The target is TsaE, a tRNA threonylcarbamoyladenosine biosynthesis protein from an Actinomycetes bacterium.

Target sequence: MNTTMSFRTTSLGETHAFGEAVSELMNPGMTIVLVGGLGAGKTAFTQGVAKGLGIESRVTSPTFTMVATYDVDGRRGIRTLLHADLYRVGSGIEADDLAIGELVEEGAVAMVEWGDVAPDVLGGDQVFVHIETGSEDDERIFHFVDTDDIFNGGLISAAFERWGQS

Starting nanobody, numbered sequentially along the chain: QVQLVESGGGLVQVGGSLRLSCVVSGSIFSNSWVGWYRQAPGKRREMVADILPDGIPIYAGSVKGRFTISRDNAKKTSYLQMNNVKPEDTGVYYCRLIYKRQYWGQGTQVTVSS

All structures and effects on binding here are a prediction model's presumably reasonable guesses, not measurements.

## Variant 1: D50T+I56P

D50T+I56P, both in CDR2, was predicted to bind more weakly. D50 had hydrogen-bonded to target H130, and I56 had rested against target H143, both strand residues. The variant could not be placed reliably. Losing the carboxylate or constraining the loop with proline could have been responsible.

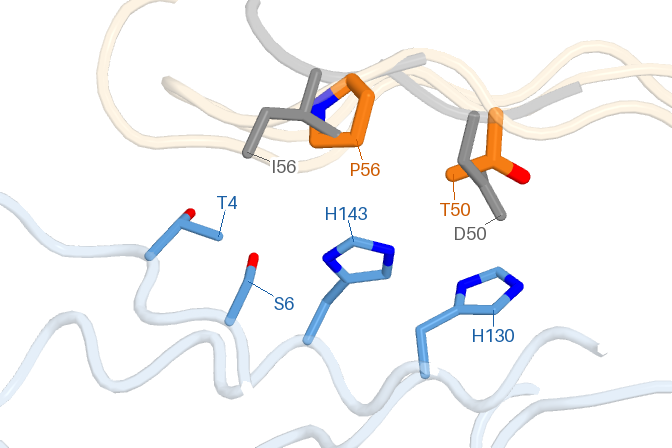
D50T+I56P near target H130 and H143, with old side chains gray, new ones orange and target residues blue. In every panel, a dashed line is a polar contact in that particular model; some don't hold up in repeat predictions, and the text doesn't count them.

## Variant 2: W33E+I56V

With W33E+I56V, computed binding went up. In CDR1, W33 had covered target V35, F128, H130 and V145, whereas glutamate concentrated on H130 and hydrogen-bonded to it. V56 only grazed target T4 and H143. Binder L52 gained packing against H130, while D50 lost its own and Y99 eased off target T147. A carboxylate plausibly suited the histidine, though neither edit was tested alone. Both entered the working design.

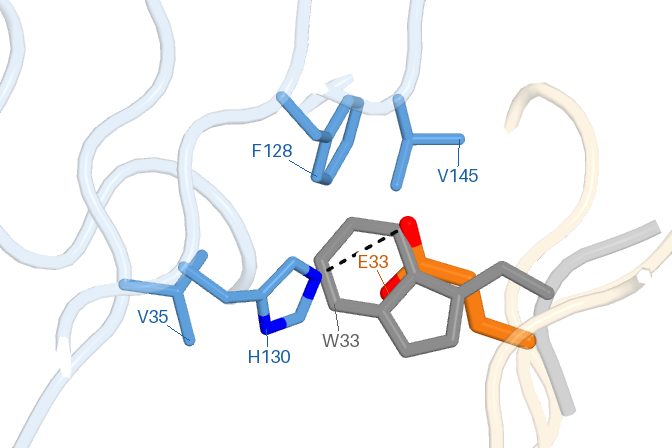
W33E beside target V35, F128, H130 and V145.

## Variant 3: R96N

R96N was expected to hurt badly. This CDR3 arginine had formed a salt bridge with D116 on a target helix, and without it the model found no convincing arrangement. Asparagine, shorter and neutral, presumably could not replace that charge pair.

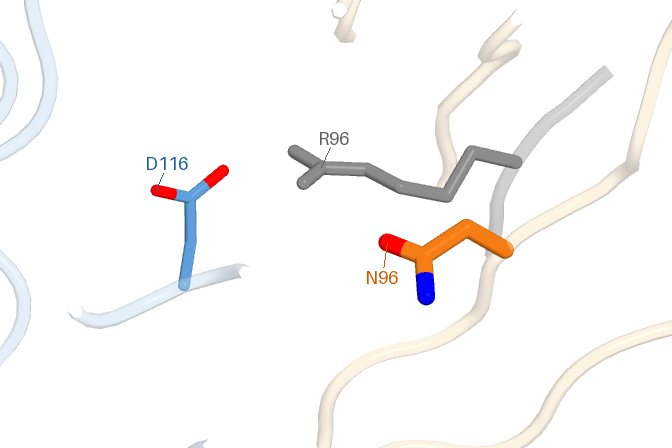
R96N opposite target D116.

## Variant 4: L52I+R96W

L52I+R96W was predicted to bind much more weakly. L52 in CDR2 had lain across target H130, H143 and V145, and isoleucine moved its branch closer to the backbone. Tryptophan removed the charge facing target D116. The pose was uncertain, but given R96N, losing the arginine may have been enough.

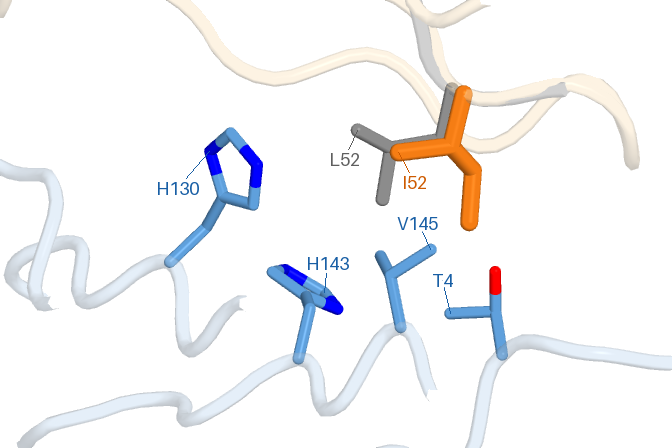
L52I near target H130, H143 and V145, overlaid on the earlier design's pose.

## Variant 5: D54G

D54G raised computed binding substantially. The CDR2 aspartate had hydrogen-bonded to target T4, while glycine merely brushed target N2 and T3. The contacts alone did not explain the gain. Glycine may have eased the loop's turn or made room beside the target's N-terminus. It was carried forward.

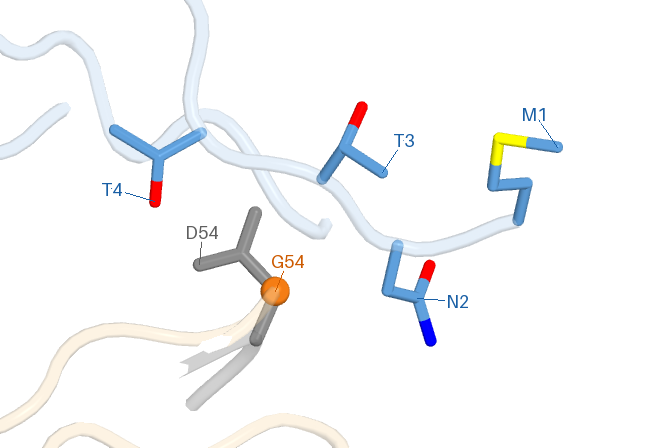
D54G beside target M1, N2, T3 and T4.

## Variant 6: N31Q

N31Q left predicted binding about the same. Both amides at this CDR1 position only skimmed T147 in a target loop, so the extra length apparently offered little. Binder R96 gained a hydrogen bond to the backbone of target D116, without evident benefit. The working design kept N31.

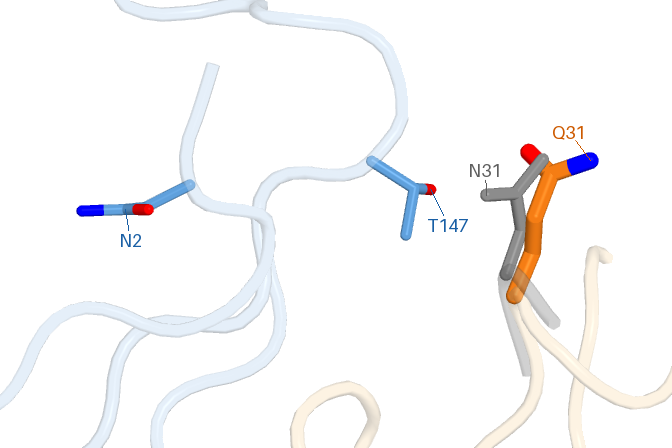
N31Q near target N2 and T147.

## Variant 7: I58M

I58M was expected to be a weaker binder. In CDR2, I58 had packed against target H130, E132 and H143. Methionine kept the histidines but lost E132, suggesting that a flexible, unbranched chain filled this patch less well.

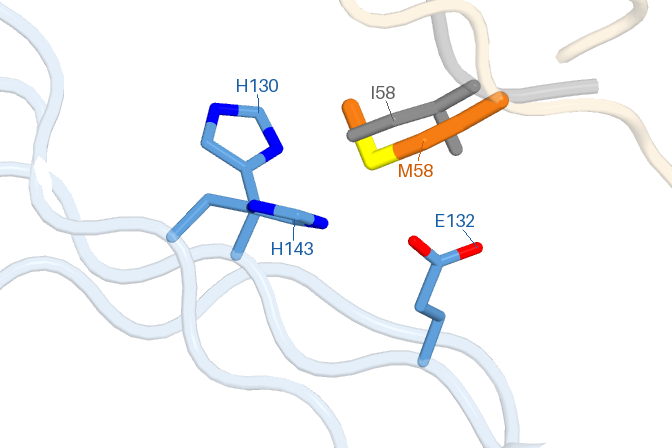
I58M against target H130, E132 and H143.

## Variant 8: G54T+V56T

Computed binding fell sharply with G54T+V56T, and the placement became unreliable. G54 had sat lightly against target N2 and T3, and V56 by now leaned on target T4 and H143. Threonine could have crowded the turn at 54, or put an unwelcome hydroxyl into the packing at 56.

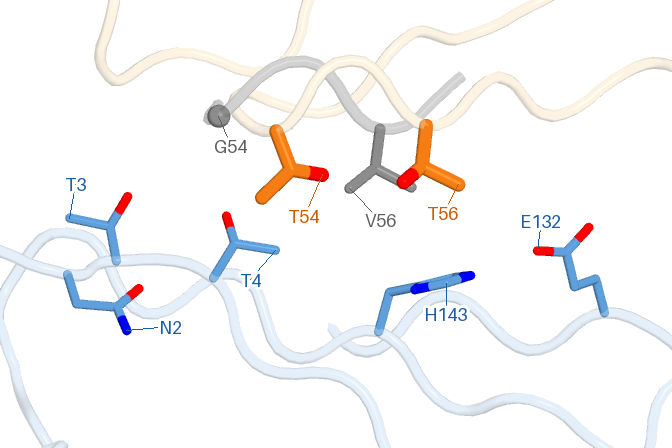
G54T+V56T near target N2, T3, T4 and H143.

## Variant 9: G54R+I58F

G54R+I58F was predicted to bind far more weakly. It put a long, charged chain beside the target's N-terminus and a rigid ring where isoleucine had fitted against target H130, E132 and H143. Either might have been too bulky, but there was no trustworthy pose to show which.

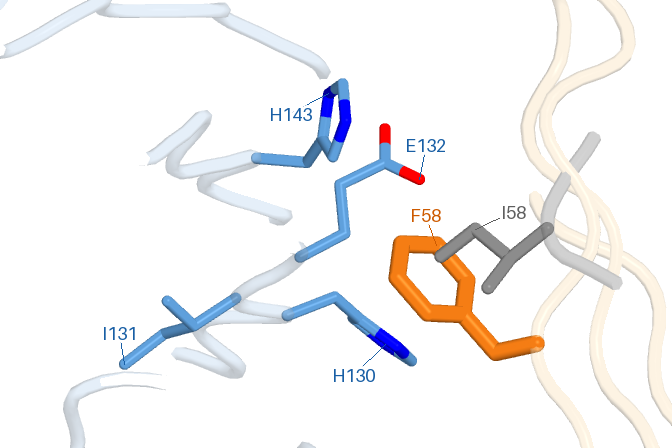
I58F near target H130, E132 and H143.

## Variant 10: I58L

With I58L, computed binding was essentially unchanged. Leucine held on to target H130 and E132 but gave up H143. Set beside methionine, this suggested that a branched aliphatic chain reaching E132 mattered more than touching H143 from here. I58 stayed.

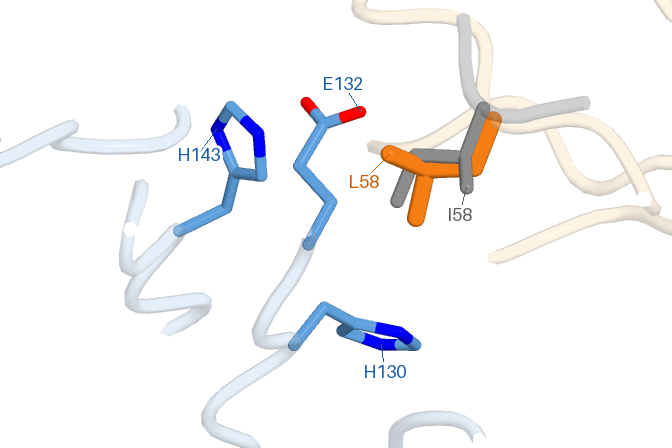
I58L against target H130, E132 and H143.

## Variant 11: Y99K+R101Y

Y99K+R101Y, in CDR3, was predicted to bind more tightly. Y99 had made only glancing contact with target T147, whereas lysine hydrogen-bonded to it and formed a salt bridge with target D148. Tyrosine at 101 lay against target D120, as arginine had. Binder P53 also gained packing with T147, and I98 with target P119. The new charge pair seemed the likeliest explanation, although the edits were not separated. Both joined the working design.

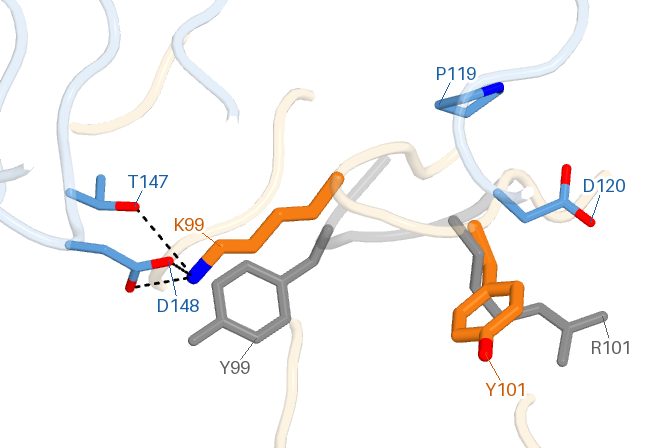
Y99K+R101Y near target P119, D120, T147 and D148.

## Variant 12: N31G+R96Y

N31G+R96Y was expected to be a much weaker binder. Glycine removed a side chain that now rested on target T147, and tyrosine could not supply the salt bridge to target D116. As with the other replacements of R96, no dependable pose emerged, which pointed to the lost charge without clearing N31G.

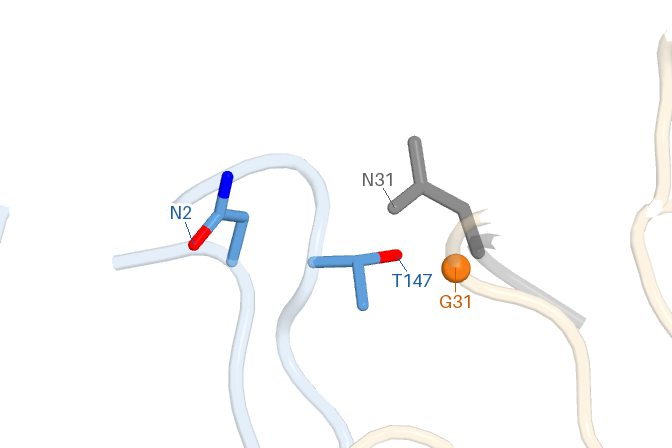
N31G near target N2 and T147, overlaid on the earlier design's pose.

## Variant 13: P53T+Q102A

P53T+Q102A sent computed binding steeply down. P53 had packed against target V145 and T147 while its backbone hydrogen-bonded to target T4. In CDR3, Q102 had hydrogen-bonded to the backbone of target V117. The variant's position was unresolved. Threonine may have loosened CDR2, and alanine lacked the amide for the helix contact.

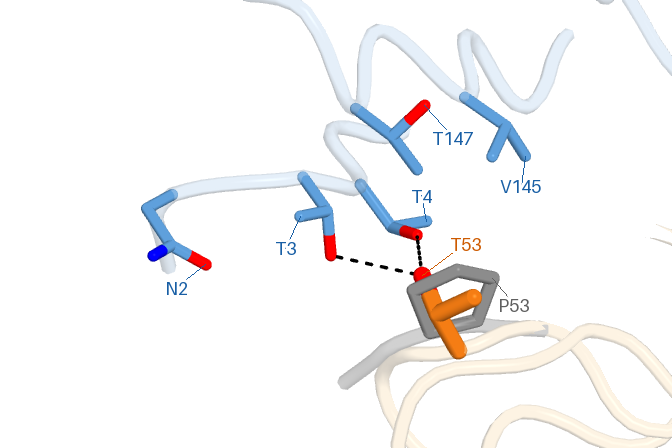
P53T near target T4, V145 and T147.

## Variant 14: K99A+Y101R

K99A+Y101R was expected to hurt considerably. Alanine lost the bonds to target T147 and D148 and only grazed target F128, while binder P53 slipped off T147. The restored R101 still lay against target D120. Since an earlier working design had accommodated that arginine, losing the lysine was probably the larger cost.

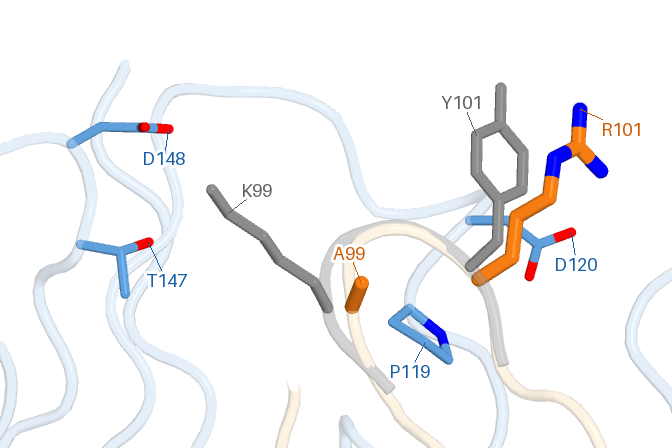
K99A+Y101R near target P119, D120, T147 and D148.

## Variant 15: L52Q+P53H

L52Q+P53H was predicted to bind much more weakly and could not be docked with confidence. Glutamine made the leucine's contact with target H130, H143 and V145 polar, and histidine replaced the compact proline against target V145 and T147. Either could have spoiled the close nonpolar fit around V145.

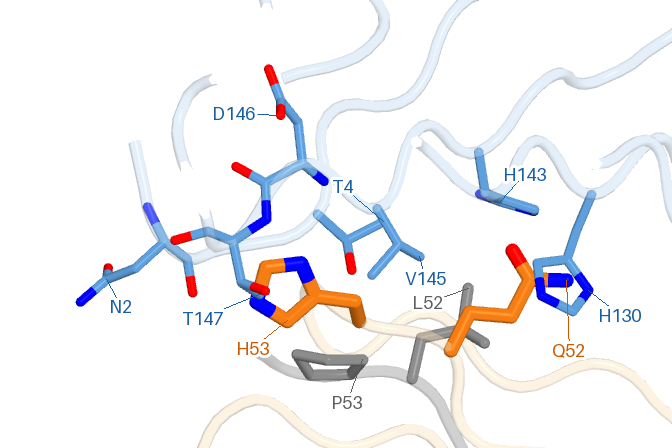
L52Q+P53H near target H130, H143, V145 and T147, overlaid on the earlier design's pose.

## Variant 16: L52R+Y101K

Computed binding dropped markedly with L52R+Y101K. Arginine brought length and charge to the leucine's site on target H130, H143 and V145, and lysine replaced the ring against target D120. The pose was again uncertain. Since position 101 had accommodated a positive charge before, L52R was the likelier cause.

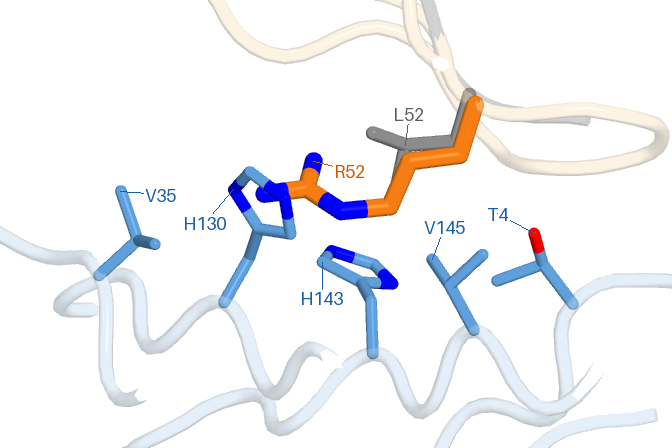
L52R near target H130, H143 and V145, overlaid on the earlier design's pose.

## What the target wants

The best design was variant 11, carrying W33E+D54G+I56V+Y99K+R101Y. It had a confidently modelled interface and was predicted to bind far more tightly than the starting nanobody.

Final sequence: QVQLVESGGGLVQVGGSLRLSCVVSGSIFSNSEVGWYRQAPGKRREMVADILPGGVPIYAGSVKGRFTISRDNAKKTSYLQMNNVKPEDTGVYYCRLIKKYQYWGQGTQVTVSS

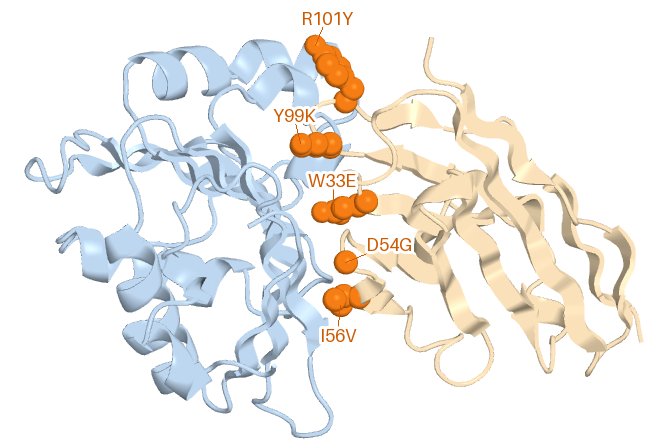
The final complex, with the target pale blue, the binder pale orange and side chains that differ from the start as orange spheres.

The predictions favored compact, nonpolar CDR2 side chains over the target's strands: L52 and P53 around target V145, V56 against target H143, and isoleucine or leucine at 58 reaching target E132. Binder E33 supplied a hydrogen bond to target H130. Glycine at 54, beside the target's N-terminus, gave the only gain traceable to a single edit.

In CDR3, they favored long, positive side chains facing target aspartates, R96 for D116 and K99 for D148. Binder I98, Y101 and Q102 added packing and a hydrogen bond along the target's helical stretch from D116 to D120.

The predictions argued against removing either salt bridge, putting methionine at 58, or restoring a side chain at 54. Replacing L52 or P53, or making 56 polar, also looked unfavorable, though those edits were only tried in pairs.